Editing a nanobody against a Bacteroidales amidase

The target is a permuted papain-like amidase enzyme of the YaeF/YiiX, C92 family, from Bacteroidales.

Target sequence: MGFTSRVVLAADRDGAYSHVGILKRIDGKWCVIHAVPGEPDYQGDKDRVKVDAVETFFSRTRAANGAVMRVKKAPEQARRAAERALALARAGVLFDHDYDLTDTAQMYCTELIEFVYKKGGIDLSEGRLSKINIPLFNGDYLLPCDIAQSGKLCLIYKF

Starting nanobody, numbered sequentially along its chain: QVQLQESGGGLVQAGGSLRLSCAASGTISPSFVMGWYRQAPGKERELVAGITSDGITDYADSVKSRFTISRDNAKNTVYLQMNSLKPEDTAVYYCAAIHRRFLGYGYWGQGTQVTVSS

Backbone model:
Amino acid sequence: MGFTSRVVLAADRDGAYSHVGILKRIDGKWCVIHAVPGEPDYQGDKDRVKVDAVETFFSRTRAANGAVMRVKKAPEQARRAAERALALARAGVLFDHDYDLTDTAQMYCTELIEFVYKKGGIDLSEGRLSKINIPLFNGDYLLPCDIAQSGKLCLIYKF
Amino acid sequence: QVQLQESGGGLVQAGGSLRLSCAASGTISPSFVMGWYRQAPGKERELVAGITSDGITDYADSVKSRFTISRDNAKNTVYLQMNSLKPEDTAVYYCAAIHRRFLGYGYWGQGTQVTVSS
Repeated sequence: MGFTSRVVLAADRDGAYSHVGILKRIDGKWCVIHAVPGEPDYQGDKDRVKVDAVETFFSRTRAANGAVMRVKKAPEQARRAAERALALARAGVLFDHDYDLTDTAQMYCTELIEFVYKKGGIDLSEGRLSKINIPLFNGDYLLPCDIAQSGKLCLIYKF
Repeated sequence: QVQLQESGGGLVQAGGSLRLSCAASGTISPSFVMGWYRQAPGKERELVAGITSDGITDYADSVKSRFTISRDNAKNTVYLQMNSLKPEDTAVYYCAAIHRRFLGYGYWGQGTQVTVSS
């Protein structure tokens, strides 16, 4: 039995989740596939779906704490979700900045997770959104906590 | 990678005016809300004014009607016109670009001191 992929969350010092990705072993190394802005790998790089070392994902500048979760009773679907995520990273799928378009070809961190699991029949958010009532930022958002609260995930460990 | 640089701070008498400028090193994506924040010693940083790419603005109640935020997209610059300044406006003023959907992500300037004497 091989390792199944897992959902990983980065949290601030107060335990609030701020970022989410998919853990996958790639070429003998533990990596996280995630959609992230502002972290270019080279000059001129765009904001996109990326593959980073797990140590980079959980660096102290991003994550004071973290969590690792797995999908309940669906290891093959979880494995295929991680494969879809890697394919999106290799295709250079851009981070969704929302320029005035409804654009389903770009991904936020949570949207990546939602998308790759949903393609395999696993609805992690279960329609859950968080309402943000901050002037200029109002709206309904799929936040990392809306993924973490999924009844289809179980916590492996928290740190 | 965008860098933000504030200018225009200084010492001014109460009732006076200052205009802060925030120059960006490149084009700021429409996904960012540009804004001015301030922090007085021993206090939390607070939003002063924000502006979206399409020109929607918001202001802290304490500065409403006295301060005006604007942007010049051709110059990649955001301005804060501060009129009728009061001693309680004394703070370091920071320019920021905050991602409207990835709310933990943003760019911050180094800050410019504004001091209002009575």

All structures and outcomes here are computed predictions, plausible but never verified by measurement.

1. The first trial edits the binder's G to T at position 50 (CDR2) and L to E at position 103 (CDR3). G50 grazes target L136, while L103 rests against target I132 and F137. Should we expect binding to stay intact, or change? Prediction: It changes for the worse, and the starting design remains the current lead. No reliable pose emerges. A carboxylate may suit that hydrophobic patch poorly, though the added bulk at position 50 could also matter.

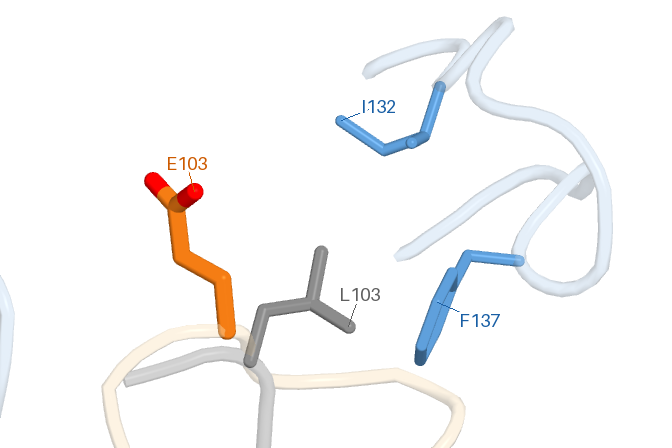
L to E at position 103, laid onto the earlier design's pose, with the old side chain gray, the new one orange and target I132 and F137 blue. The close-ups each come from a single predicted structure, whose polar contacts are dashed; the text goes by what most predictions agree on, which may be fewer bonds.

2. This trial combines S to D at position 31 (CDR1) with I to R at position 56 and D to V at position 58 (both CDR2). S31 hydrogen-bonds to the backbone of target H97 and D98, I56 brushes target L136, and D58 lies against target P135 and L136. Where does the variant land relative to the current lead? Prediction: Below it. Its placement is uncertain, and the effects of the three charge changes cannot be separated.

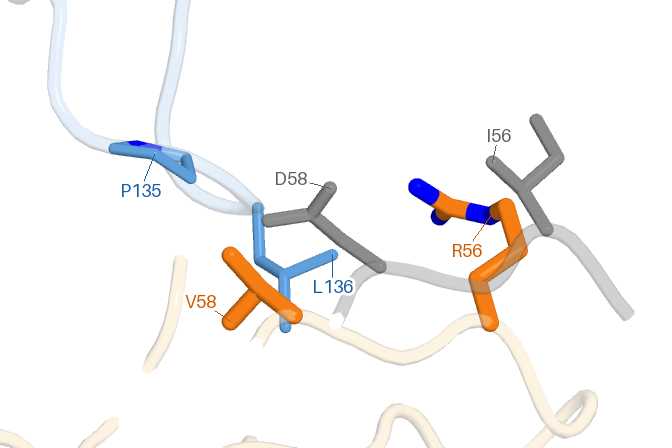
D to V at position 58 and I to R at position 56, beside target P135 and L136.

3. Assume S to K at position 29 (CDR1) and F to I at position 102 (CDR3). S29 hardly reaches target H97, whereas F102 nestles among target H19, P37, F95 and C109. Does binding drop? Prediction: Yes, it drops. The model finds no dependable pose. A smaller, branched side chain may fill the ring's site poorly, although the lysine could contribute.

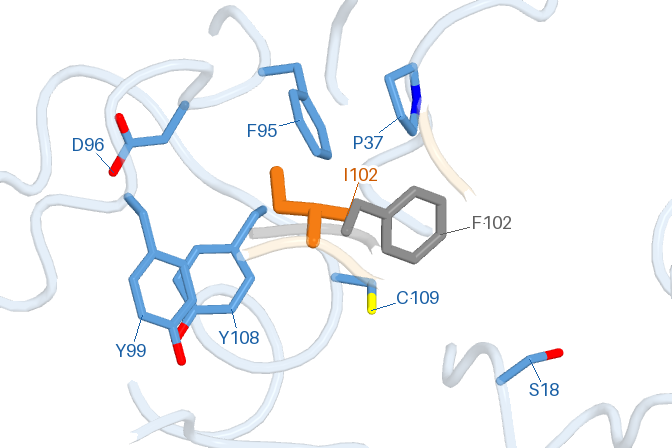
F to I at position 102, with target residues including P37, F95, Y108 and C109.

4. Two CDR3 neighbors change together: R to H at position 101 and F to Y at position 102. R101 forms salt bridges with target D96 and E111, hydrogen-bonds to target Y108 and leans on target Y108 and Y141. F102 touches target H19, P37, F95 and C109. Is this a stronger or weaker binder? Prediction: Far stronger, and both edits enter the current lead. H101 loses the salt bridges but lies against target D98, Y99 and Y141, hydrogen-bonding to Y141 and, through backbone, to target Y108. Y102 touches target H19, P37, F95 and Y108 and adds a hydrogen bond to H19. Rings with polar groups seem to suit these aromatic surroundings, though neither edit can take sole credit.

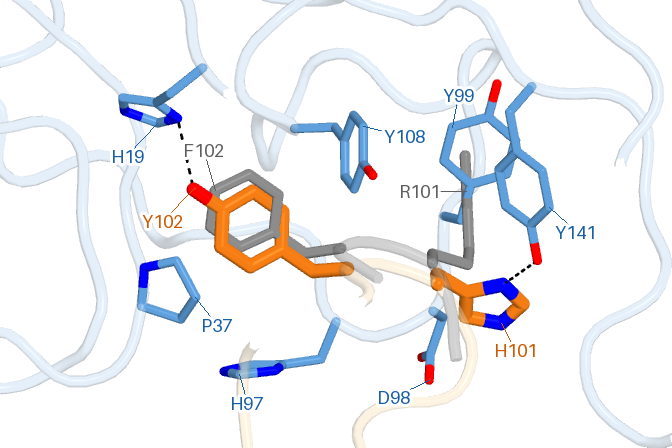
R to H at position 101 and F to Y at position 102, with target residues including H19, Y99, Y108 and Y141.

5. In CDR3 of the current lead, H99 rests against target H97 and hydrogen-bonds to it. Should H to R at position 99 leave binding intact, or change it? Prediction: Change it, much for the worse. No trustworthy pose results. Long, flexible arginine probably cannot reproduce the compact ring's fit and hydrogen-bond geometry.

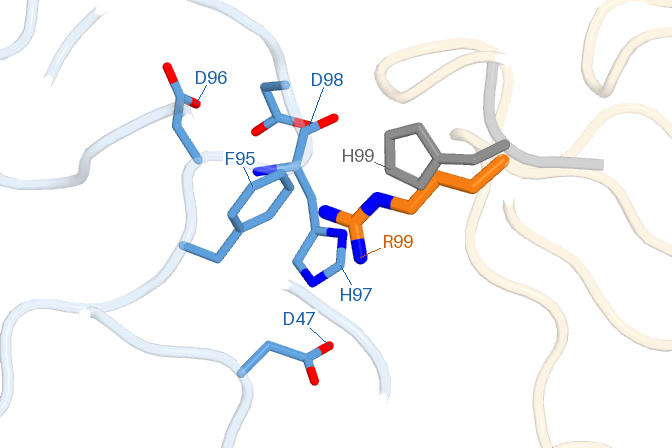
H to R at position 99, overlaid on the earlier design's pose, with target residues including D96, H97 and D98.

6. Next come S to N at position 31 and L to T at position 103. S31 now hydrogen-bonds to the backbone of target H97, and L103 meets target F137. Where does this variant land against the current lead? Prediction: Far below it. The complex is poorly defined. Threonine may be too short to cover target F137, or asparagine may disturb the backbone bond.

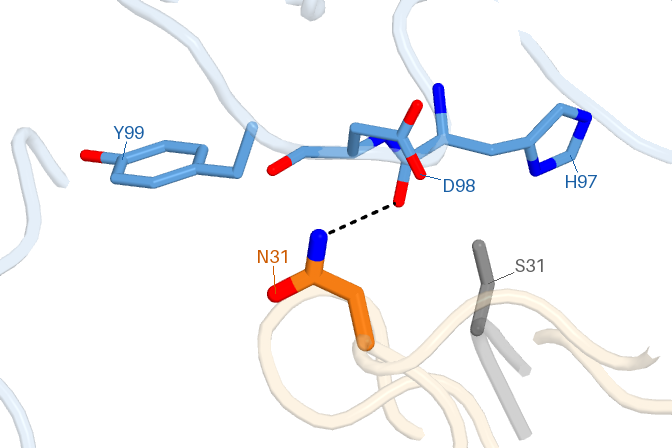
S to N at position 31, near target H97, D98 and Y99.

7. Suppose we introduce V to I at position 33 (CDR1) and Y to F at position 102. V33 sits on target L136 and F137, while Y102 hydrogen-bonds to target H19. Is binding expected to fall? Prediction: Yes, steeply. With the pose uncertain, two explanations remain open: phenylalanine lacks the hydrogen-bonding hydroxyl, and isoleucine's extra carbon may crowd a close fit.

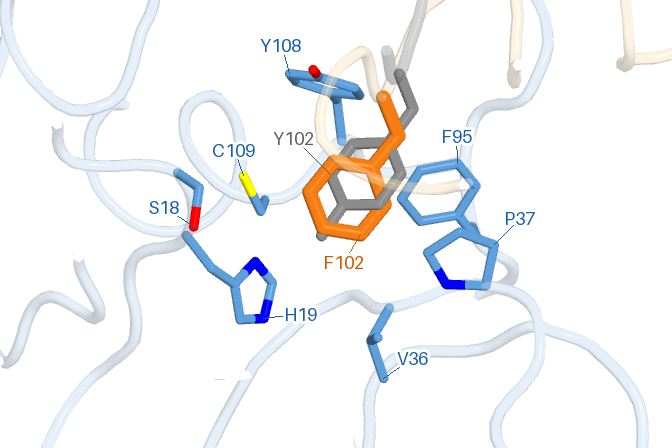
Y to F at position 102, with target residues including H19, P37, F95 and Y108.

8. Here the only edit is Y to H at position 102, replacing the ring that lies among target H19, P37, F95 and Y108. Is the variant stronger or weaker than the current lead? Prediction: Much weaker. The model cannot place it reliably. Histidine is aromatic and can hydrogen-bond, but it probably lacks the surface and reach of tyrosine.

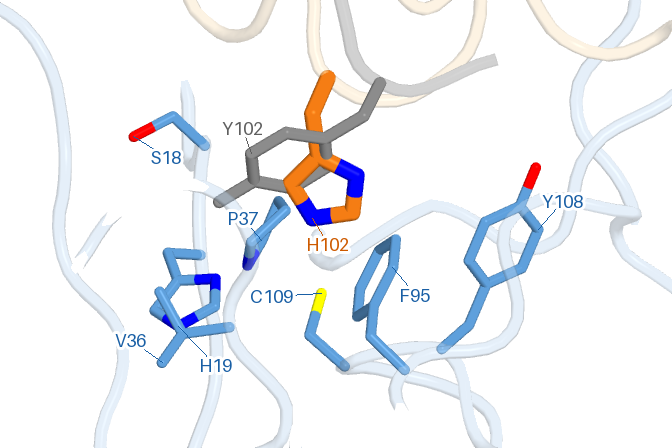
Y to H at position 102, shown with target H19, P37, F95, Y108 and their neighbors.

9. Binder H101 contacts target D98, Y99 and Y141, with hydrogen bonds to target Y108 and Y141. Would H to K at position 101 preserve binding, or alter it? Prediction: Alter it, greatly for the worse. No convincing pose appears. Despite the acidic target residues nearby, a flexible positive side chain seems a poor substitute for a ring that fits against tyrosines.

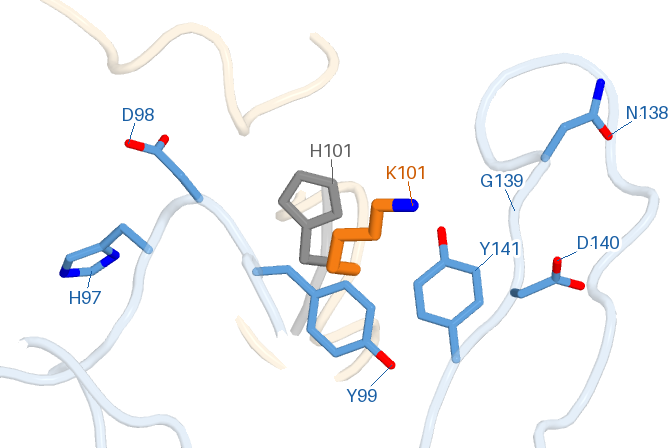
H to K at position 101, with target residues including D98, Y99 and Y141.

10. This trial makes three edits: S to Y at position 31, I to V at position 56 and D to Y at position 58. S31 bonds to the backbone of target H97, I56 rests on target L136, and D58 meets target P135 and L136. Where does the variant stand relative to the current lead? Prediction: Above it, so all three edits carry forward. Y31 trades the hydrogen bond for packing against target H97, V56 only skims target L136, and Y58 covers target P135 and L136. An aromatic ring plausibly suits that nonpolar pair better than aspartate does, but no edit is tested alone.

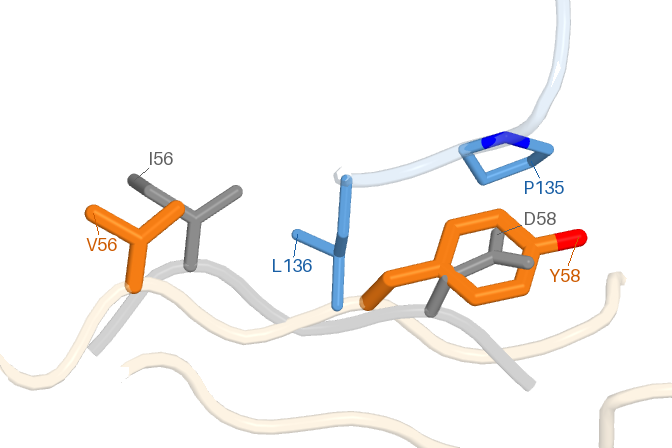
D to Y at position 58 and I to V at position 56, beside target P135 and L136.

11. Assume R to Y at position 100, a CDR3 residue with only glancing contact with target L136, F137 and Y141. Does binding drop? Prediction: Yes, sharply. The variant has no reliable pose, and arginine's faint contacts do not explain so large a loss.

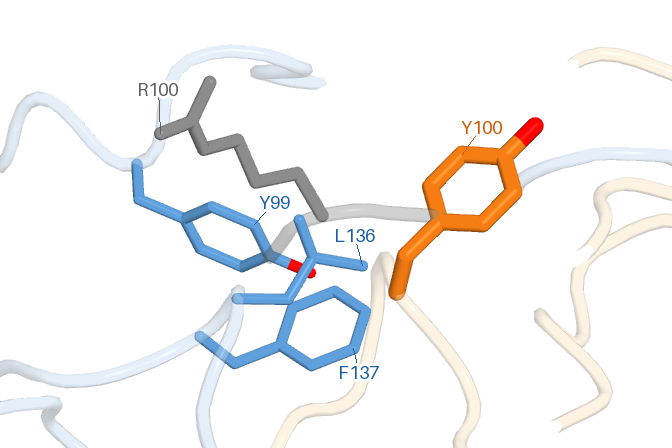
R to Y at position 100, near target Y99, L136 and F137.

12. In CDR2, I to L at position 51 replaces a residue that just grazes target L136. Is the result a stronger or weaker binder? Prediction: Neither, it is about on par, and the current lead keeps I51. Leucine touches target L136 just as lightly, so exchanging these similar side chains probably alters little at the interface.

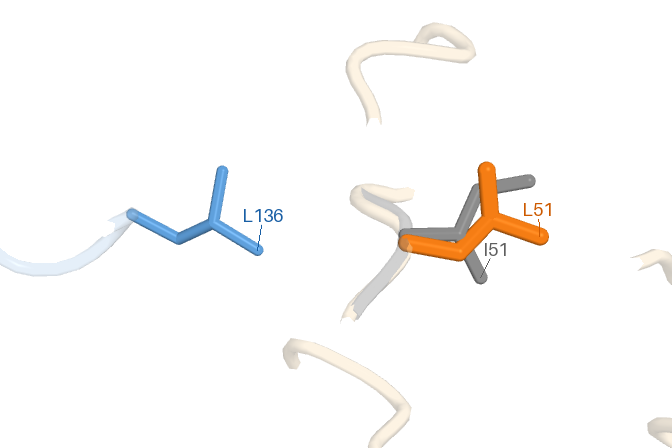
I to L at position 51, beside target L136.

13. Consider V to S at position 33, H to Q at position 101 and Y to L at position 105 (CDR3). V33 meets target L136 and F137, H101 lies against target D98, Y99 and Y141, and Y105 covers target P37 and G38. Should binding hold steady, or change? Prediction: It changes, much for the worse. The binder's position is unresolved. Losing two rings and a hydrophobic contact could be costly, but each edit's share is unknown.

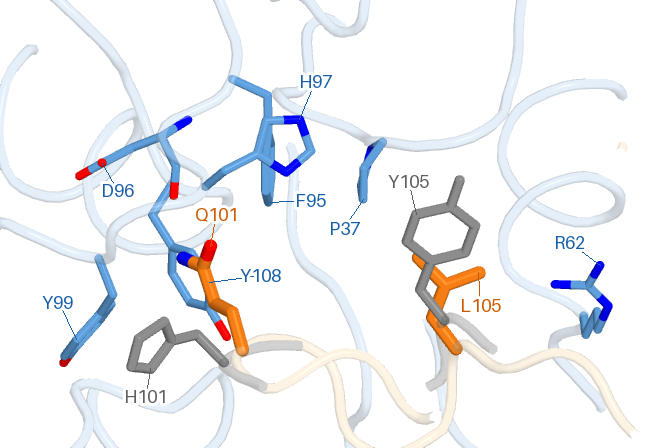
H to Q at position 101 and Y to L at position 105, laid onto the earlier design's pose, with target residues including P37, Y99 and Y108.

14. Binder L103 leans on target F137. With L to R at position 103, where does the variant land relative to the current lead? Prediction: Above it, and the edit is kept. R103 retains the contact with target F137 and also reaches target I134. Arginine's long carbon stem can probably lie along this hydrophobic patch while its charged tip stays in water. Shorter glutamate and threonine may be unable to do so, though both appear only alongside other edits.

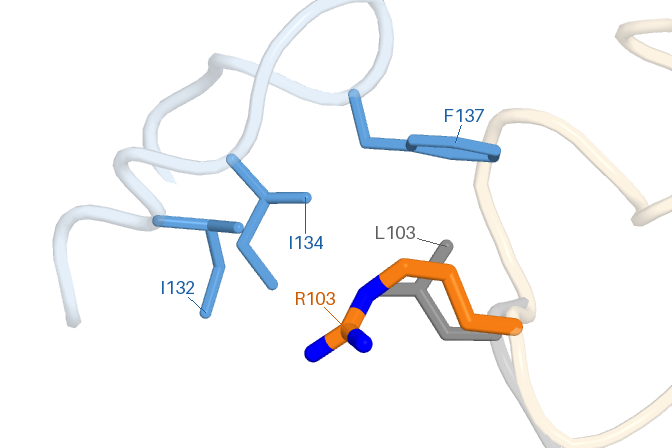
L to R at position 103, with target I132, I134 and F137.

15. Suppose the edits are Y to R at position 58, R to W at position 100 and Y to H at position 102. Y58 covers target P135 and L136, R100 brushes target L136, F137 and Y141, and Y102 hydrogen-bonds to target H19. Is binding expected to drop? Prediction: Yes, by a wide margin. No dependable pose emerges. Histidine at position 102 is damaging by itself in trial 8, so it may account for the loss, leaving little to infer about the other edits.

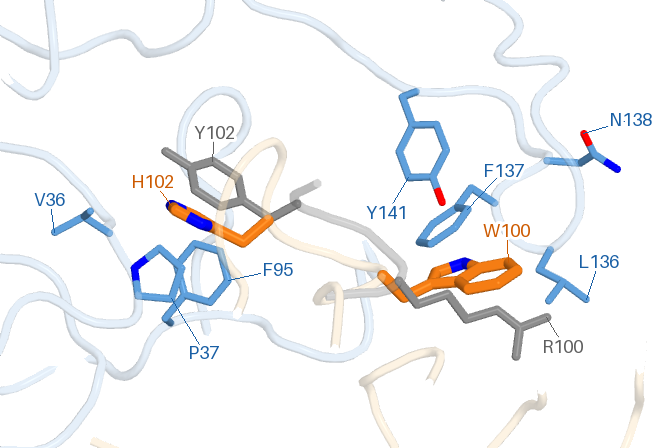
Y to H at position 102 and R to W at position 100, overlaid on the earlier design's pose, with target residues including P37, F95, F137 and Y141.

16. This trial joins Y to F at position 31, V to I at position 33 and I to Y at position 98 (CDR3). Y31 touches target H97, V33 meets target L136 and F137, and I98 also rests on target F137. Is the variant stronger or weaker than the current lead? Prediction: Far weaker. Its pose is uncertain, but added bulk may crowd target F137. Both trials containing I33 fare badly, although neither isolates it.

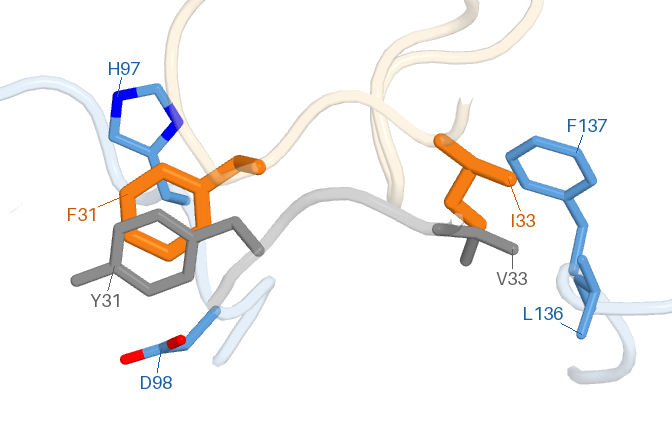
Y to F at position 31 and V to I at position 33, with target H97, D98, L136 and F137.

The best design overall comes from trial 14 and is predicted to bind far better than the start. It carries Y31, V56, Y58, H101, Y102 and R103.

Final sequence: QVQLQESGGGLVQAGGSLRLSCAASGTISPYFVMGWYRQAPGKERELVAGITSDGVTYYADSVKSRFTISRDNAKNTVYLQMNSLKPEDTAVYYCAAIHRHYRGYGYWGQGTQVTVSS

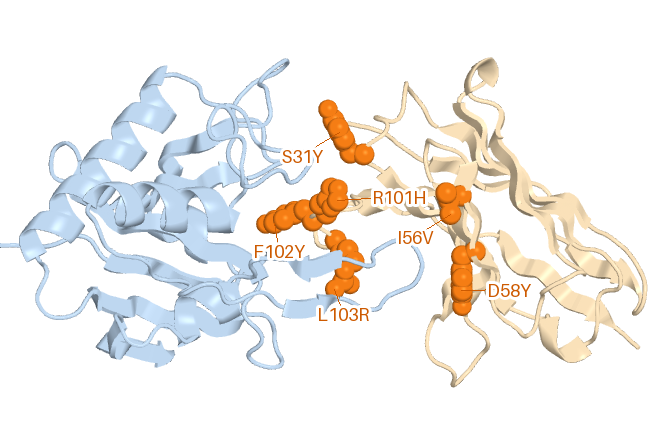
The whole final complex, with the target pale blue, the binder pale orange and side chains that differ from the start as orange spheres.

For this target, the predictions favor a CDR3 whose rings both pack and hydrogen-bond: binder H99 against target H97, binder H101 against target Y99 and Y141, and binder Y102 against target H19. The binder's Y31 and Y105 add aromatic contacts with target H97 and P37, respectively. Along the target's hydrophobic stretch from I134 to F137, the favored binder keeps modestly sized V33, T52 and I98, presents a ring at position 58 and extends a long arginine from position 103.

The predictions argue against flexible positive side chains at binder positions 99 and 101, histidine at 102 and tyrosine in place of R100, however slight its contacts look. Less certainly, because the evidence comes from combined edits, they discourage losing the hydroxyl at 102, placing short polar or acidic residues at 103, and adding bulk at 33 or 98.